The target was a Rieske (2Fe-2S) protein from Planctomycetota, possibly a single domain of it. The site lay largely on loops and was bound in the model by an antibody Fv. Binding effects and structures were predicted computationally, not measured experimentally.

Target: MVLGTVRFLYPNVSSEPPSKVKVGTPDLYEEGKVNERFKDQNIWVVRDKGIIYALSTTCTHLGCTPNWLEREGKFKCPCHGSGFKISGVNFEGPAPRPLERWAIKIGEDGQLVVDKGQKFQKELGQWVNPDSFVKVV

Starting Fv: VH: QVQLQQSGAELVKPGASVKLSCKASGYNFRYYDINWVRQRPEQGLEWIGWIDPLTGITQYNEKFKGKATLTTDTSSSTAYMQLSRLTSEDSAVYFCARDDDDDALDYWGQGTLVTVSA VL: DIVMTQSPATLSVTPGDRVSLSCRASQSIKAGLHWYQQKSHESPRLLIKYASFRASGIPSRFSGSGSGSDFTLSINSVEPEDVGVYYCQNDYFWITTFGAGTKLELK

In silico complex, binder last:
Amino acid sequence: MVLGTVRFLYPNVSSEPPSKVKVGTPDLYEEGKVNERFKDQNIWVVRDKGIIYALSTTCTHLGCTPNWLEREGKFKCPCHGSGFKISGVNFEGPAPRPLERWAIKIGEDGQLVVDKGQKFQKELGQWVNPDSFVKVV
Amino acid sequence: QVQLQQSGAELVKPGASVKLSCKASGYNFRYYDINWVRQRPEQGLEWIGWIDPLTGITQYNEKFKGKATLTTDTSSSTAYMQLSRLTSEDSAVYFCARDDDDDALDYWGQGTLVTVSA
Amino acid sequence: DIVMTQSPATLSVTPGDRVSLSCRASQSIKAGLHWYQQKSHESPRLLIKYASFRASGIPSRFSGSGSGSDFTLSINSVEPEDVGVYYCQNDYFWITTFGAGTKLELK
């Protein structure tokens, strides 16, 4: 009998797929703030309105990386000036749609796990999917 | 429970301005946009604009730019709309409504009647 | 601007009827459409979000379908309290517009 997650390489088979990133427990994240610790992995972790969600850092216009302007409470793309709310919703062109969300869940160890193998697009109604956020009340 | 309580009816003369209020309760006011919608007598709904109370960012229907000005006061959880240079065509009921987590207008105020009469 | 066209303008029905209300966008809005009901002398009430998801507390006789530019609100067995005007609203881009409404009335 083999332990389910134990694998060859690591202590074992439990290696995460390359697309999954553990980003810590929900209590690390402050309401109303954008956390940029994982920006180099194309992830912003946001806690806002009692949920945590993971935004792609890729601008939906032509793929530049927006800047989070904390004092102004918005993302602003340096390439062509697209603006996004903290939610990722675009409010200023030329970006034609909101930022995408990555899948996110709380794992059995209590850590948030972001899965970049699944994305959710607001303009397709996909943000209603509970896999696109974690409730933290 | 979420409630949006709007200010009372206004009777004003042409050329005047009016400032309507929408007081929110039962939720964290700073985290949800407030939309304003006009309904003229026996007519449909016209979107005026929205305001994000957290950032002050606004967006307006082009038809209402220069006519409507949206502001908020987060300390009193109140959204405001000022309507300028009123004409008889501005006589209507004006609603405020909250965006929900899915950007639908899930809670509406009771409406404020504005009557512009010479 | 995206123009939302609703049809019919008025629909006269008998309780128990199955009815469908149409909303057409002048260009694709994907699934970014919401439906509202407004009864006489009341504020609008959210029925359906993102074309097909019922809002909290909305009876199951209401359903929505469609994507792109053509959308339908269905009531599978109309009740007398369903009398009112039904509006569609696009939520595509940062600009929103309403359709002109479909009035549902009893014969």

Residues were numbered sequentially along each chain, without an antibody numbering scheme. Initially, the heavy chain met target K49, K85 and F91, while the light chain covered K122–G125, V128 and N90–G93. Each round modified the running best and was compared with it.

## Round 1

Heavy-chain Y31→L + I57→Q left predicted binding essentially unchanged. Leucine still packed against target E31 and K49 but lost a backbone hydrogen bond to K49, and glutamine only grazed target F91. New packing between light-chain Y50 and target V128 may have compensated. The starting design was retained.

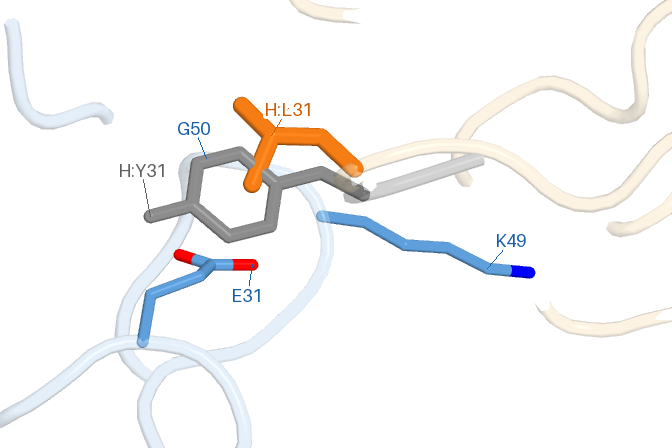
Heavy-chain Y31→L near target E31 and K49, with the old side chain in gray (overlaid on the new pose), the new in orange and the target in blue. Here and below, any dashes link polar atoms that lie close in one sampled model; the description keeps to bonds found in a majority of the models.

## Round 2

With heavy-chain L54→R, the Fv was predicted to bind much more tightly. The leucine in CDR-H2 had made no stable contact, whereas the long, positively charged arginine formed a salt bridge with target D48, the likely source of the gain. This became the running best.

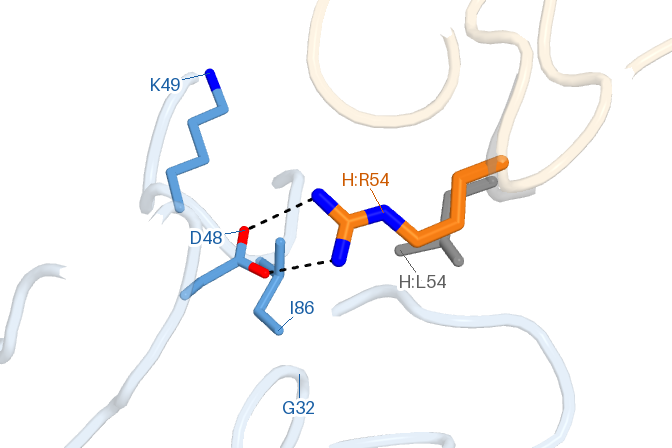
Heavy-chain L54→R near target G32 and D48.

## Round 3

Heavy-chain Y31→S + D101→H + light-chain W94→E was favored by the calculation and carried forward. Serine preserved the hydrogen bonds to target E31 and K49. Histidine, in CDR-H3, exchanged a salt bridge with target K49 for packing against K49, I51 and F133. Heavy-chain D99 took over that bridge, and heavy-chain Y32 bonded to the lysine's backbone. Glutamate kept only F91 of the tryptophan's contacts along target N90–G93. No replacement could be credited individually.

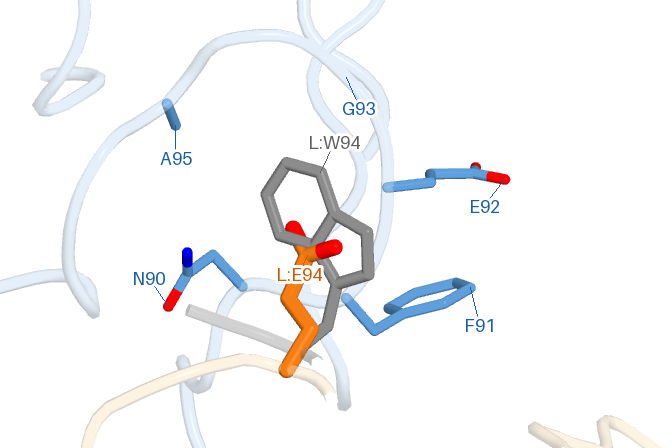
Light-chain W94→E beside target N90–G93.

## Round 4

Heavy-chain S31→G + D102→E + light-chain G32→F + Y92→I was expected to reduce affinity sharply and was discarded. The new glutamate bridged target K49 and K85, and phenylalanine packed against P98, K122 and E123. However, glycine lost the hydrogen bond to target E31, isoleucine lost E123, and heavy-chain Y32 and D99 lost their bonds to K49. The added contacts apparently did not offset these disruptions.

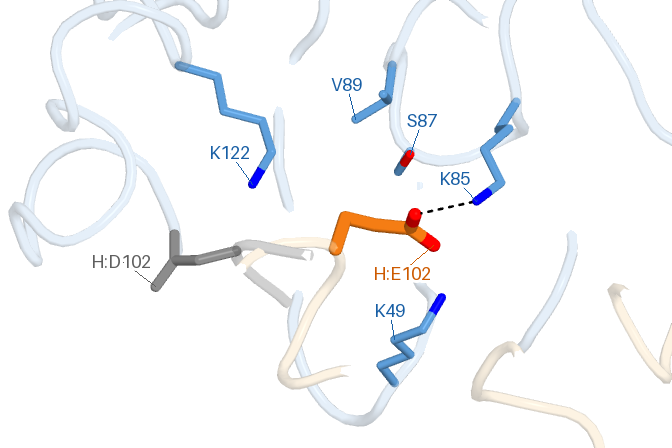
Heavy-chain D102→E near target K49, K85 and K122, with the old binder overlaid on the new pose.

## Round 5

Light-chain D91→T was strongly disfavored by the calculation. The CDR-L3 aspartate had formed a salt bridge with target K122, while neutral threonine made no lasting contact. Heavy-chain S31 and Y32 also lost hydrogen bonds, suggesting that this charge pair helped position the whole Fv. The aspartate stayed.

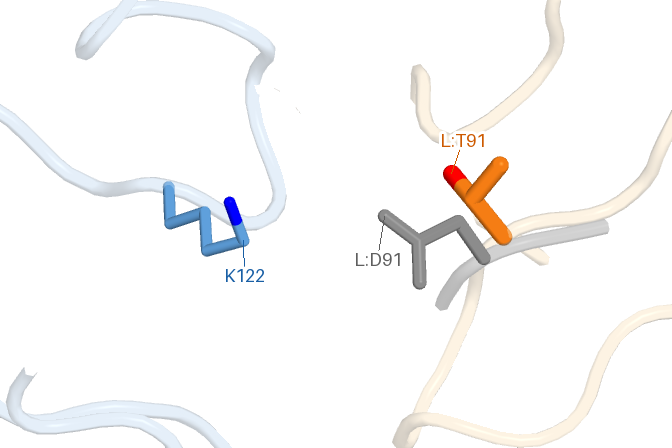
Light-chain D91→T beside target K122.

## Round 6

Heavy-chain S31→K + D103→Y + light-chain A31→S was predicted to bind much more weakly and was dropped. The original residues had engaged target E31 and K49, K122, and E123 and L124, respectively. No reliable pose emerged, so the contacts could not explain the decline.

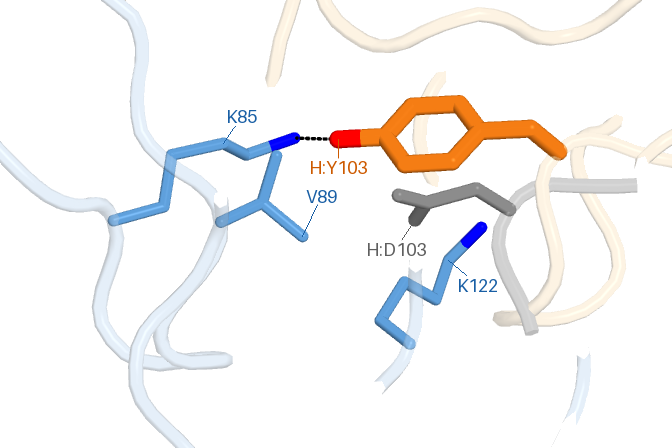
Heavy-chain D103→Y with target K85, V89 and K122.

## Round 7

For heavy-chain S31→G + R54→H + I57→V + light-chain F53→Y, the calculation indicated much weaker binding. Glycine lost the hydrogen bonds to target E31 and K49, and histidine, shorter than arginine and mostly uncharged, lost the D48 salt bridge. These losses probably mattered most, since valine and tyrosine maintained packing on target F91 and V128, respectively. None was kept.

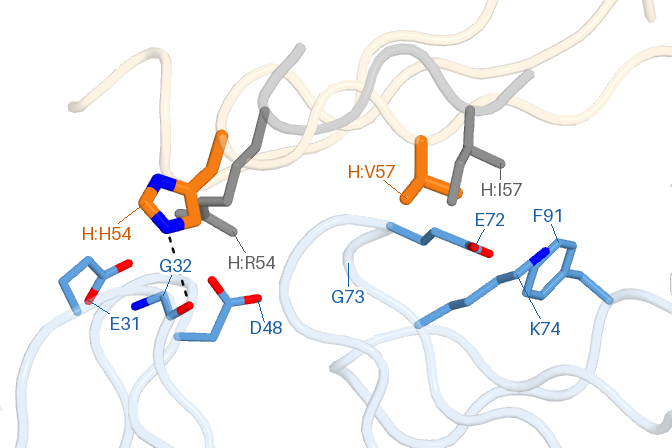
Heavy-chain R54→H + I57→V near target D48, K74 and F91.

## Round 8

Heavy-chain Y32→D + H101→Q + light-chain F53→V + E94→Y was expected to reduce affinity and was set aside. Aspartate bridged target K49, but heavy-chain D99 stopped doing so. Glutamine scarcely reached target I51 and F133, and valine scarcely reached V128. Losing rings at these hydrophobic patches may have outweighed the tyrosine's broader packing on target N90–E92.

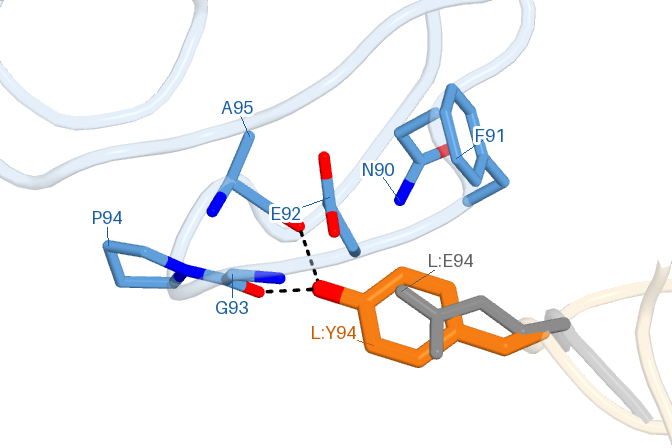
Light-chain E94→Y beside target N90, F91 and E92.

## Round 9

Heavy-chain Y32→K + R54→Q + light-chain I29→P + Y50→S was heavily disfavored by the calculation and rejected. The replacements removed side chains that had engaged target K49, D48, K122 and V128, but without a dependable pose the cause remained unresolved.

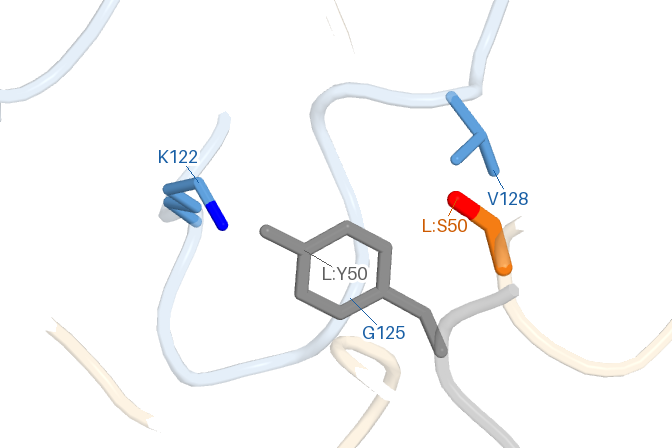
Light-chain Y50→S with target K122, G125 and V128.

## Round 10

Heavy-chain D52→T + I57→L was expected to enhance affinity and became the running best. Neither residue at position 52 made stable contact, and leucine packed on target K74 and F91 as isoleucine had. The benefit may have been indirect, through a better-seated CDR-H2: heavy-chain W50, R54 and T55 gained packing on target F91, G32 and E72, respectively.

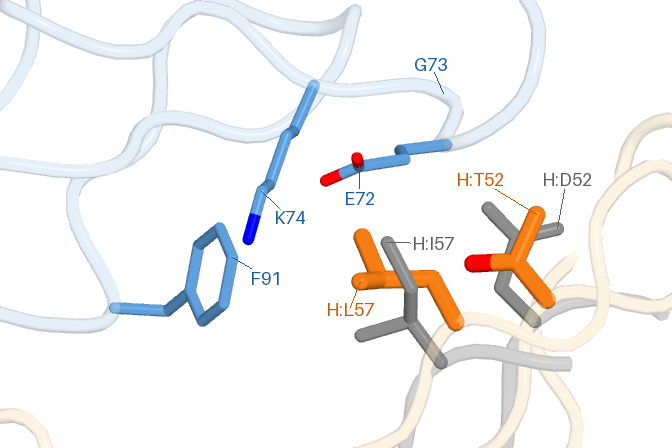
Heavy-chain D52→T + I57→L near target E72, K74 and F91.

## Round 11

With heavy-chain S31→D + Y32→Q + light-chain I29→R + D91→Y, predicted binding was far weaker, and the running best stood. The pose was too uncertain to interpret. Plausible liabilities included removing the partner of target K122 and placing an aspartate near acidic target E31.

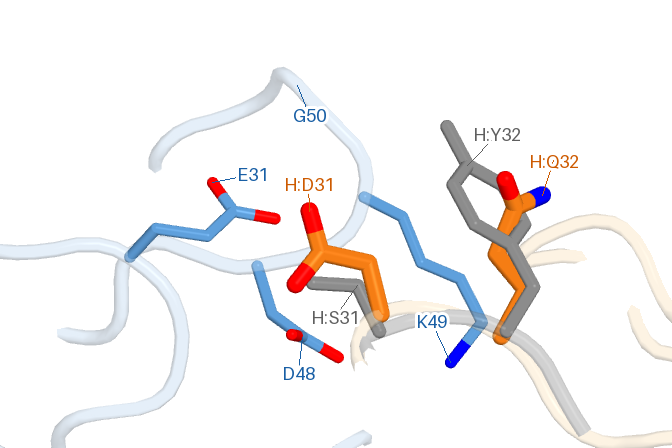
Heavy-chain S31→D + Y32→Q near target E31, D48 and K49, with the variant overlaid on the earlier design's pose.

## Round 12

Heavy-chain D99→A + light-chain Y50→K was expected to reduce affinity substantially. Alanine gave up the salt bridge to target K49. In CDR-L2, lysine retained the tyrosine's packing on target K122 and V128 but brought a like charge close to K122. Either change could have been responsible, and neither was kept.

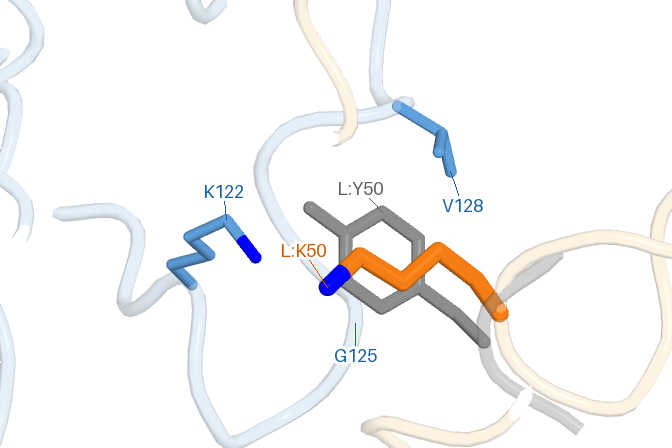
Light-chain Y50→K beside target K122, G125 and V128.

## Round 13

Light-chain Y50→R alone was predicted to bind much more weakly. Tyrosine had packed across target K122, G125 and V128, whereas arginine held only V128. A neutral ring seemed better suited than a flexible cation to lie against the target lysine, and tyrosine was retained.

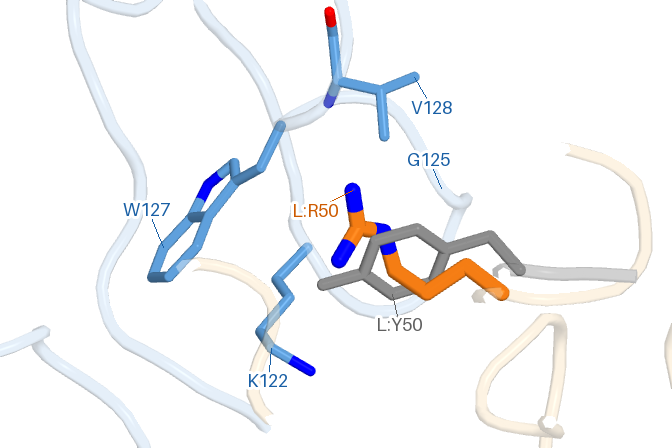
Light-chain Y50→R near target K122, G125 and V128.

## Round 14

The calculation favored heavy-chain D99→E + D102→V + D103→A + light-chain Y92→I, which became the running best. The salt bridge from position 99 moved from target K49 to K85. Valine packed on target W127 and V128, a hydrophobic surface that aspartate had only brushed, and heavy-chain H101 gained a hydrogen bond to target R101. Together these gains apparently outweighed losing the position 103 bridge to target K122 and the position 92 packing on E123.

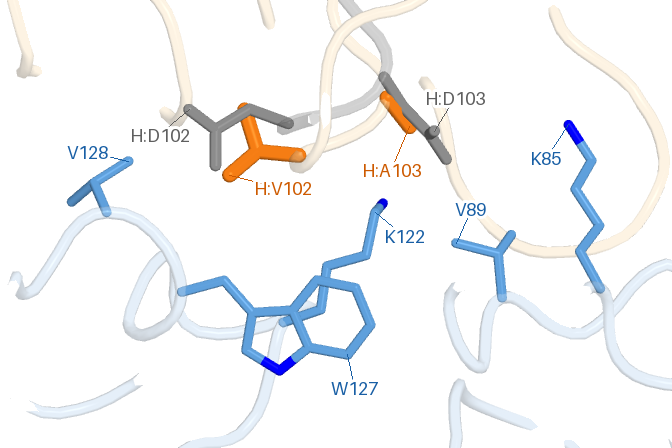
Heavy-chain D102→V + D103→A near target K122, W127 and V128.

## Round 15

Heavy-chain S31→T + R54→I + light-chain Y50→F + D91→Q was predicted to bind more weakly and was not adopted. Threonine and isoleucine lost the hydrogen bond and salt bridge to target D48, respectively. Phenylalanine preserved the tyrosine's packing but not its hydrogen bond to target K122, and glutamine replaced the K122 salt bridge with a backbone hydrogen bond. Poorer pairing of both target charges was the likely cost.

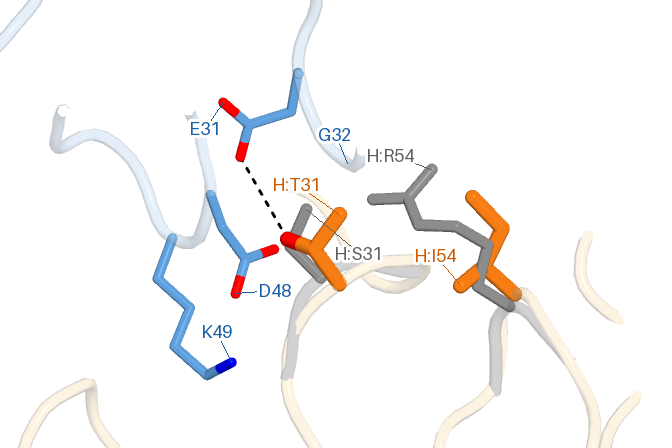
Heavy-chain S31→T + R54→I near target E31, D48 and K49.

## The final design and the target's preferences

The overall best came from round 14 and also carried the replacements of rounds 2, 3 and 10. It had a confidently modelled interface and was predicted to bind much more tightly than the starting Fv.

Final Fv: VH: QVQLQQSGAELVKPGASVKLSCKASGYNFRSYDINWVRQRPEQGLEWIGWITPRTGLTQYNEKFKGKATLTTDTSSSTAYMQLSRLTSEDSAVYFCAREDHVAALDYWGQGTLVTVSA VL: DIVMTQSPATLSVTPGDRVSLSCRASQSIKAGLHWYQQKSHESPRLLIKYASFRASGIPSRFSGSGSGSDFTLSINSVEPEDVGVYYCQNDIFEITTFGAGTKLELK

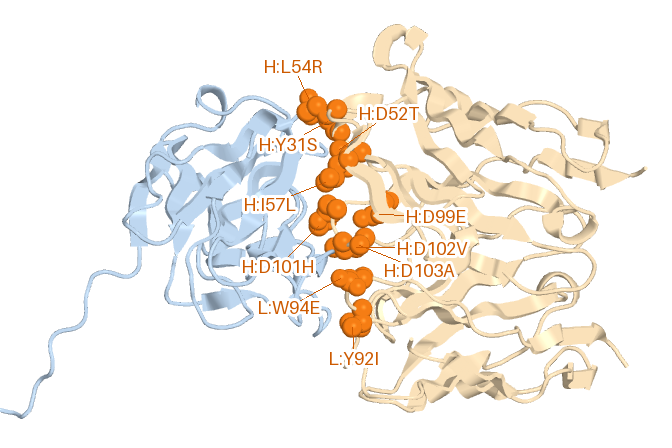
The final complex, with the target in pale blue, the binder in pale orange and side chains differing from the start as orange spheres.

The predictions favored three features most clearly, each supported by a single replacement: arginine at heavy-chain 54 opposite target D48, aspartate at light-chain 91 opposite target K122, and tyrosine at light-chain 50 across target K122, G125 and V128.

Evidence elsewhere came from combined replacements or persistent contacts. Target E31 and K49 appeared to suit hydrogen bonding from heavy-chain S31 and Y32, and target K85 suited acidic side chains at heavy-chain 33 and 99. Nonpolar patches were matched by rings or aliphatic groups: heavy-chain W50 and L57 on target F91, heavy-chain H101 on target I51 and F133, and heavy-chain V102 and light-chain F53 on the target W127–V128 patch.

The calculations argued against a positive charge at light-chain 50, against leaving target D48 or K122 without a charged partner and, less certainly, against glycine at heavy-chain 31. Extra salt bridges were not favored when they came at the expense of the existing hydrogen bonds around target K49.